# Minibinder variants against a VapC45 PIN like domain-containing protein

The target was a VapC45 PIN like domain-containing protein from Acidobacteriaceae.

Target sequence: MGDAQGQGCIEQIVFFLDENHCGNKHLHAVFQELKIDYEKHTDHFPRGIEDTVWLPIVAKHGWIVLTADARIRLNALERQAIKRNKLRFFYFSRNDFGGAEMGTILRRALPRMVELSQTQAPPFAASISRNSDVTLRDTSEDL

Starting binder: LEEILREAAAAPDNDRKASLFMKFLVEGLQERPSEEFERLAADFFRRHAGRFSPSVRAFARDFMREYLFQ

Every structure and outcome here was computed, and none was measured in an assay.

## 1. K23Y and V26F

With K23Y and V26F in binder helix 2, predicted binding was greatly reduced. K23 had rested on target V53, and V26 on V53, P56 and I57. The variant could not be placed reliably, perhaps because the rings crowded this target helix. The starting design remained the incumbent.

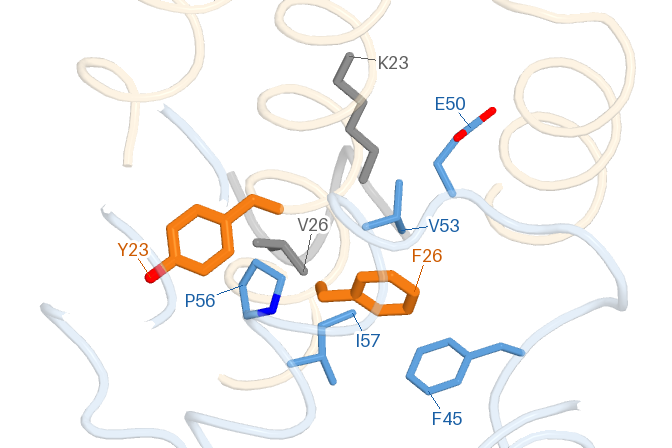
V26F and K23Y near target V53, P56 and I57, with old side chains gray, new ones orange and target residues blue. Each close-up shows one of several predicted models, with close polar atoms joined by dashes; the description keeps to bonds found in a majority of the models.

## 2. M22F and E27V

The helix 2 mutations M22F and E27V were predicted to bind far better and became part of the incumbent. F22 kept methionine's contacts with target F45, P46 and I49 and added I57, while binder F59 gained target W63. Position 27 made no lasting contact either way. The ring plausibly filled this hydrophobic patch better, though its effect was not isolated.

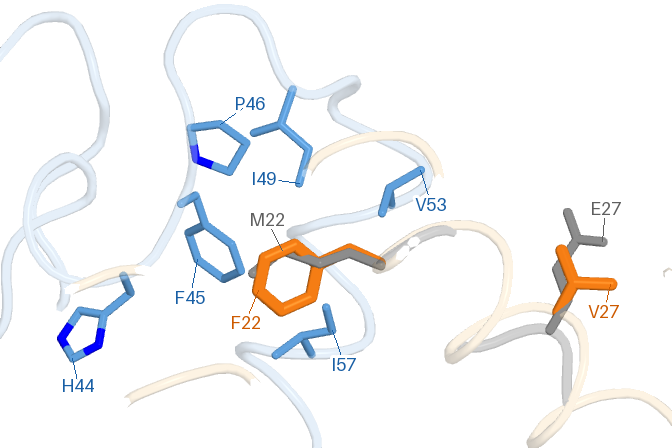
M22F and E27V with target F45, P46, I49 and I57.

## 3. Q30E and Y67F

Predicted affinity increased with Q30E in helix 2 and Y67F in helix 4, and both were carried forward. Q30 had grazed target P56 and R84, whereas E30 held no contact. F67 still lay against target K60 but lacked tyrosine's hydrogen bond to its backbone, and binder V26 lost target V53. These losses did not explain the gain.

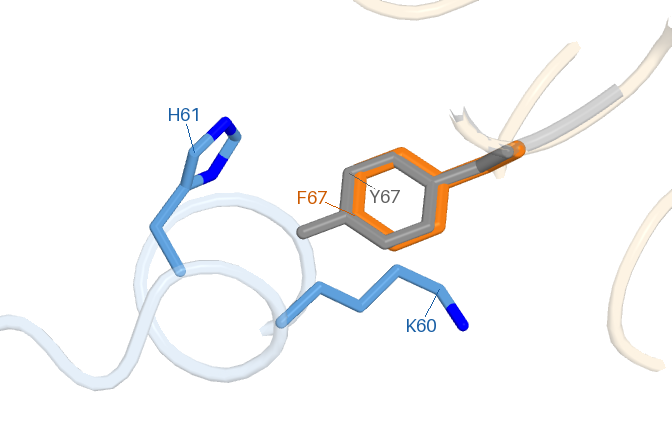
Y67F beside target K60 and H61.

## 4. K23P and F59W

K23P in helix 2, paired with F59W in helix 4, was predicted to be severely damaging and was dropped. K23 had touched target V53, and F59 had nestled among H44, F45, I57, H61 and W63. No dependable binding position emerged. Proline may have disrupted the helix, or tryptophan may have fitted poorly.

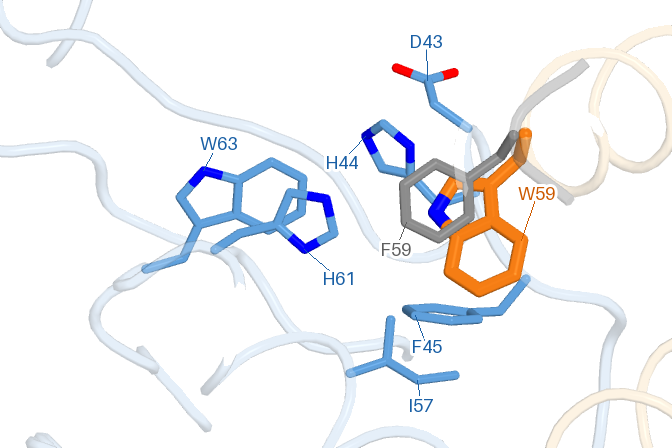
F59W laid onto the earlier design's pose, with target H44, F45, I57, H61 and W63.

## 5. A18E and S55L

The variant carrying A18E in helix 2 and S55L in helix 4 was expected to be a much weaker binder and was discarded. A18 had sat against target P46, and S55 against D43. The new complex was too uncertain to read. A charge against proline's nonpolar ring, or a greasy side chain beside aspartate, could have been responsible.

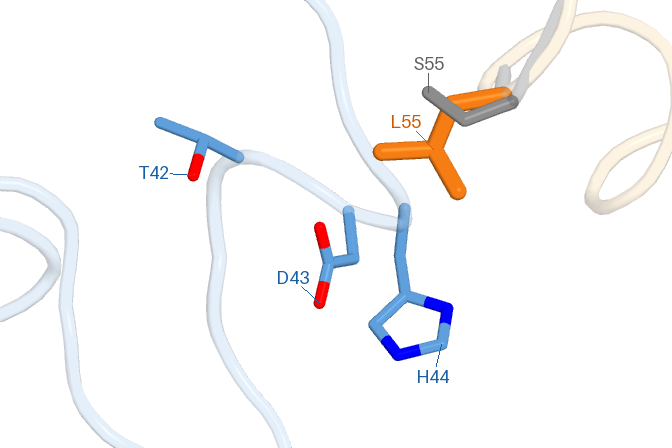
S55L laid onto the earlier design's pose, near target T42, D43 and H44.

## 6. F59L and F67L

Combining F59L and F67L in helix 4 sharply reduced predicted binding, so the incumbent stood. F59 had occupied the site around target H44 and W63, and F67 had covered K60. With no trustworthy placement for the variant, the loss could not be traced to either leucine.

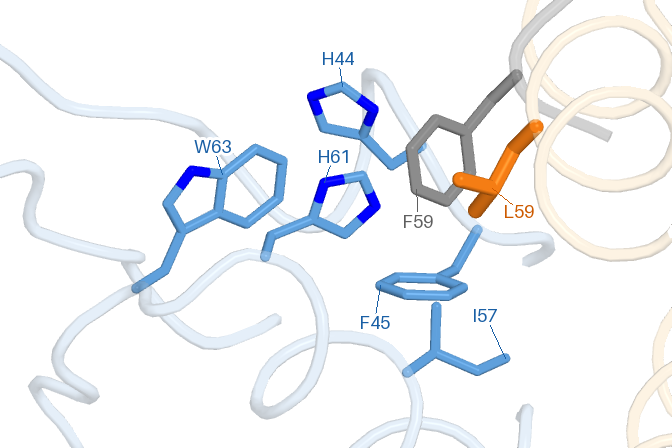
F59L among target H44, F45, I57, H61 and W63.

## 7. S19K and S55A

S19K in helix 2 with S55A in helix 4 was predicted to bind far worse, and neither was kept. K19 extended serine's contact with target I49 to P46 and G48. A55 still touched target D43, and binder V26 regained V53. The contacts gave no clear cause, although lysine's charge may have been unwelcome near target R47.

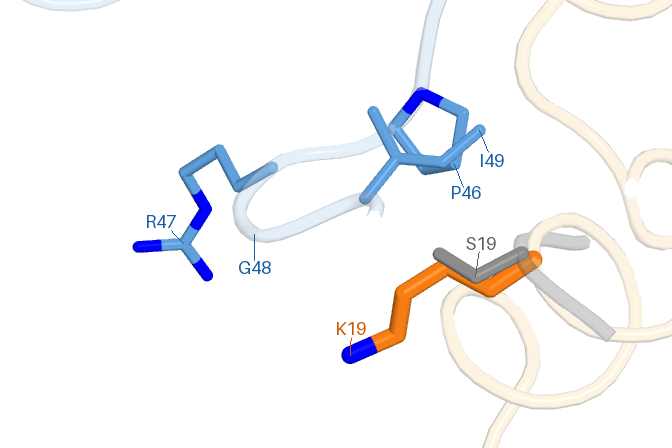
S19K beside target P46, R47, G48 and I49.

## 8. F22L and F59Y

Predicted affinity decreased with F22L in helix 2 and F59Y in helix 4, leaving the incumbent in place. L22 held target I49 and I57 but lost F45 and P46. Y59 hydrogen-bonded to target H61 but lost F45 and W63, and binder F63 lost H61.

Binder R16 formed a salt bridge with target E50, and binder S55 a hydrogen bond to the T42 backbone. These polar gains apparently did not offset the thinner hydrophobic packing.

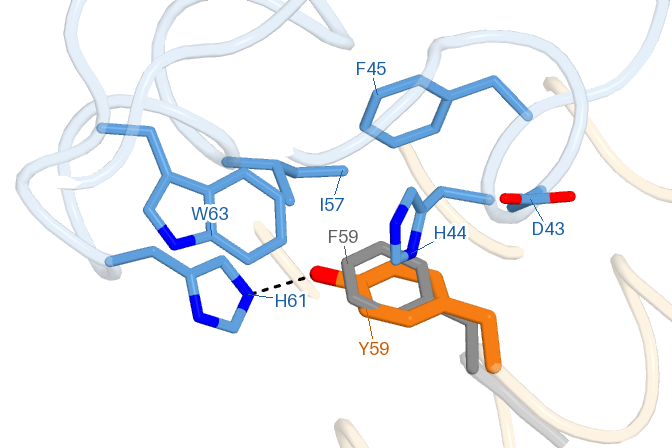
F59Y among target H44, F45, I57, H61 and W63.

## 9. R16K and V56L

R16K in helix 2 and V56L in helix 4 gave what was expected to be a weaker binder, which was set aside. R16 had only brushed target E50, and K16 made no lasting contact. L56 kept target P46 but lost F45, while binder S55 lost D43 and V26 regained V53. Leucine may have suited this spot less well than the beta-branched valine.

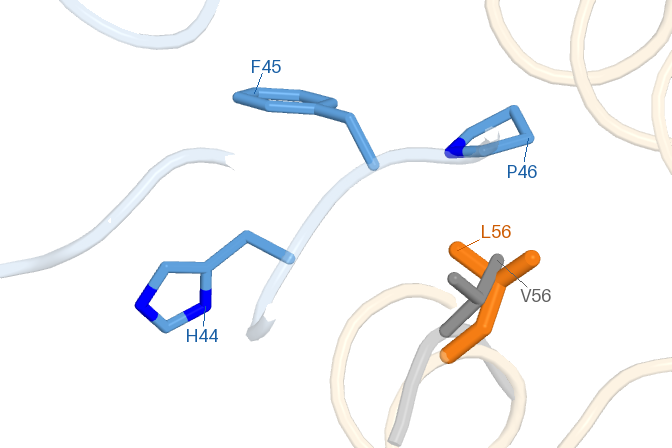
V56L near target H44, F45 and P46.

## 10. E38Q

E38Q in helix 3 left predicted binding essentially unchanged and was not adopted. Neither side chain engaged the target, which probably explained why removing the charge mattered little.

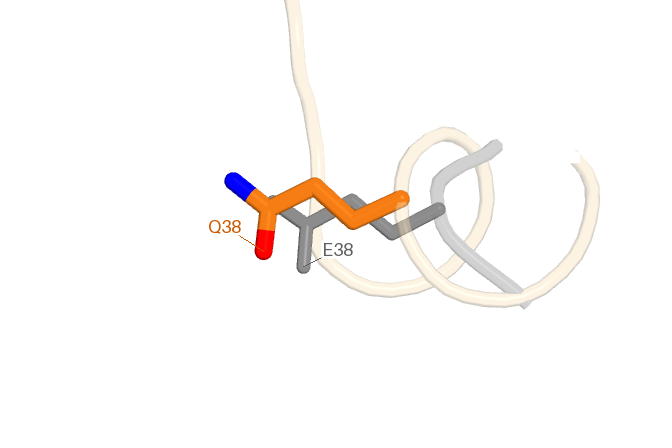
E38Q, with no target residue close enough to draw.

## 11. K23E and F67K

Together, K23E in helix 2 and F67K in helix 4 were predicted to be highly damaging, and the incumbent stayed. The binder docked differently. Position 23 left target V53 for P56, a salt bridge with R84 and a hydrogen bond to N85. K67 lost the ring's contact with target K60, possibly through repulsion between the lysines.

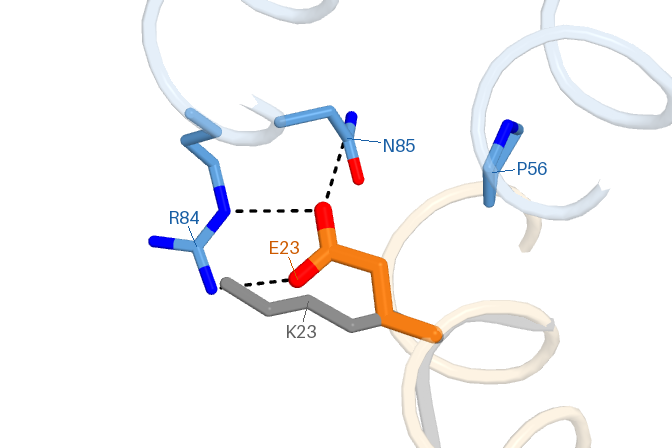
K23E with target P56, R84 and N85, the old binder laid onto the new pose.

## 12. R32G

The loop mutation R32G was predicted to be tolerated, but was not retained. Neither residue held a target contact, so the arginine seemed dispensable. Binder V26 regained target V53 without evident benefit.

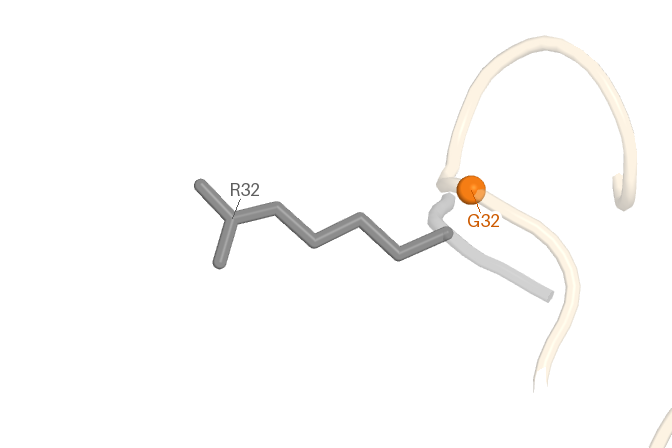
R32G, with no target residue near enough to show.

## 13. L1G

L1G, at the binder's N-terminus, improved predicted binding and gave the new incumbent. Neither leucine nor glycine engaged the target. Binder V26 regained target V53, but it had also done so with R32G, so the contacts left the improvement unexplained.

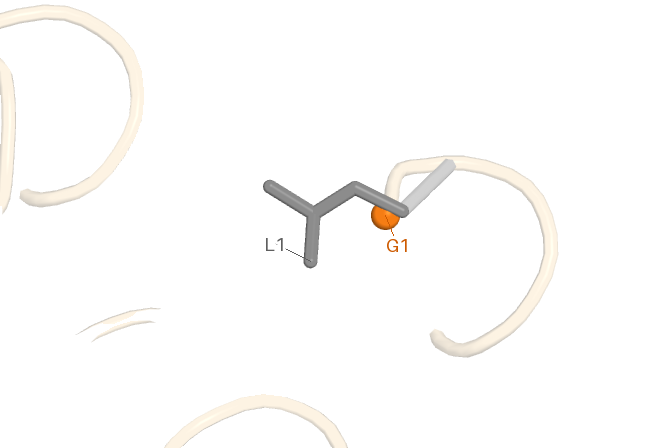
L1G, with no target residue within drawing range.

## 14. E30Y and F59W

The variant with E30Y in helix 2 and F59W in helix 4 was predicted to bind worse and was dropped. Unlike glutamate, Y30 reached target P56 and R84 and hydrogen-bonded to N85. W59 kept target H44, H61 and W63 but lost F45 and I57. Binder L29 gained target I57, while binder F63 lost K60.

The larger ring may have seated poorly. Since tryptophan allowed a readable complex here, proline became the likelier source of uncertainty in variant 4.

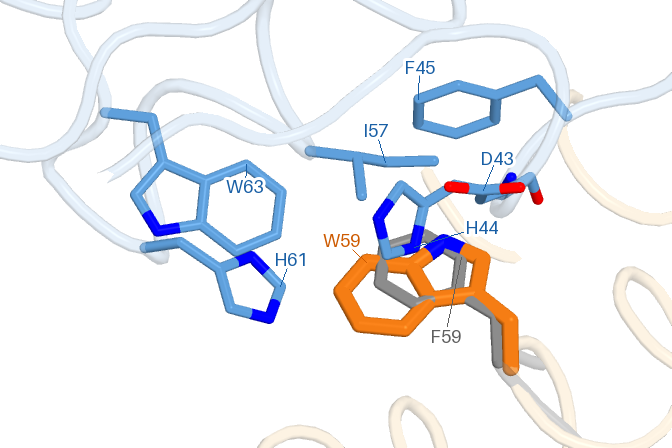
F59W with target H44, F45, I57, H61 and W63.

## 15. A18M and F59S

Predicted affinity hardly moved with A18M in helix 2 and F59S in helix 4, and the incumbent was retained. M18 touched target P46, as alanine had. S59 gave up the ring's broad packing, keeping only target H44, to which it hydrogen-bonded. Binder V56 shifted from target P46 to H44, and binder S19 lost I49. The hydrogen bond may have compensated for these losses.

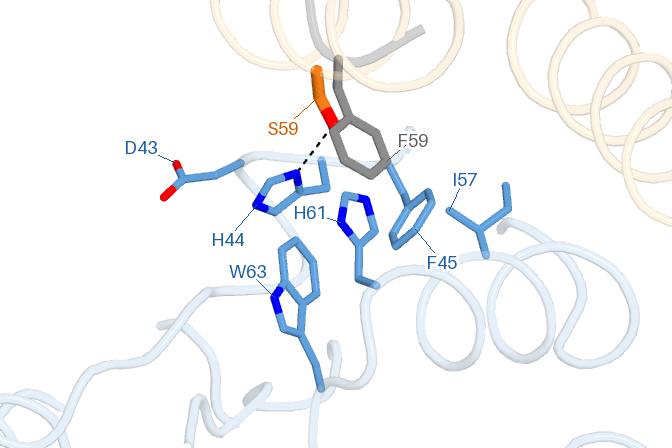
F59S near target H44, F45, I57, H61 and W63.

## 16. F59S

F59S alone was also predicted to be tolerated, without displacing the incumbent. Serine again lost target F45, I57, H61 and W63, but made hydrogen bonds to both the side chain and backbone of H44. A ring was therefore not essential here, and A18M had apparently been close to neutral.

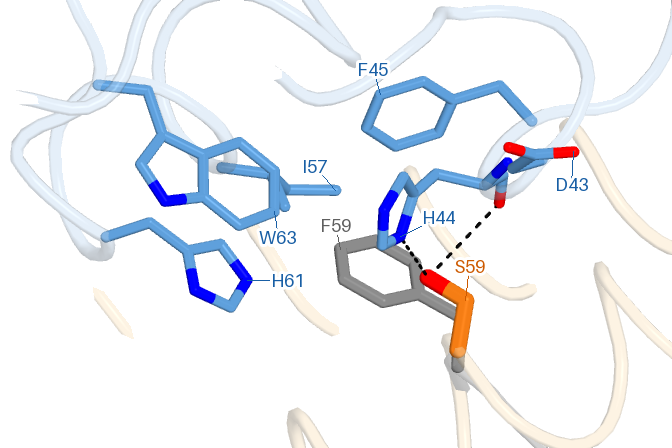
The single mutation F59S with target H44, F45, I57, H61 and W63.

## 17. L29M and V56I

With L29M in helix 2 and V56I in helix 4, predicted binding was about the same, and neither was adopted. M29 preserved the contacts with target P56 and K60, and I56 those with F45 and P46. Isoleucine shares valine's beta branch, which may explain why it held F45 where leucine had not.

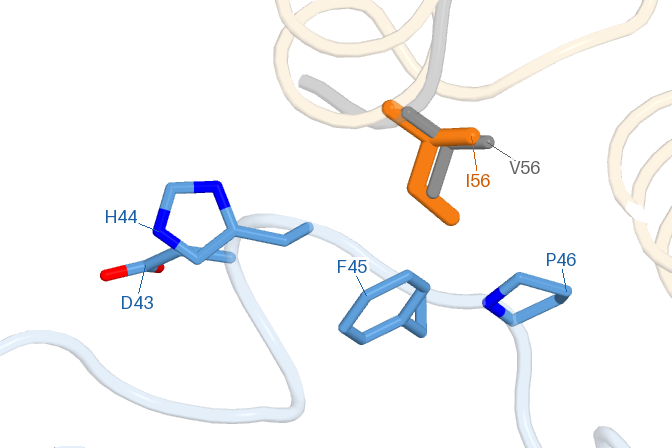
V56I beside target H44, F45 and P46.

## The final design and what the target favored

The best design was variant 13, carrying L1G, M22F, E27V, Q30E and Y67F. It had a confidently modelled interface and was predicted to bind far better than the starting design.

Final binder: GEEILREAAAAPDNDRKASLFFKFLVVGLEERPSEEFERLAADFFRRHAGRFSPSVRAFARDFMREFLFQ

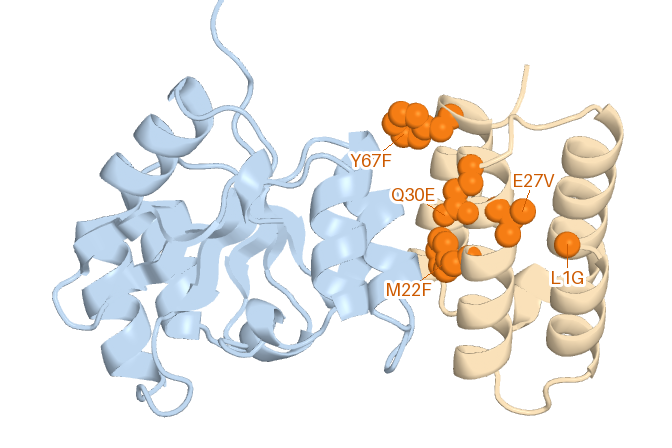
The final complex, with the target pale blue, the binder pale orange and side chains that differ from the start as orange spheres.

The predictions favored a largely hydrophobic face on binder helices 2 and 4. Phenylalanine at 22 covered target F45, P46, I49 and I57, with valine or isoleucine at 56 alongside. Binder V26 and leucine or methionine at 29 followed the target helix from V53 to K60, and binder F63 and F67 lay against K60 and H61. Position 59 accepted either a phenylalanine that packed broadly or a serine that hydrogen-bonded to target H44.

At the rim, the favored design kept binder D15 paired with target R47, K23 against V53, an uncharged residue at 18, and serines at 19 and 55.

The predictions argued against replacing K23, putting leucine or lysine at 67, or putting leucine, tyrosine or tryptophan at 59. Variants containing A18E, S19K, F22L, V26F, S55L or V56L were also disfavored. All these cautions came from paired mutations, so they were best read as combinations to avoid, with individual blame unsettled.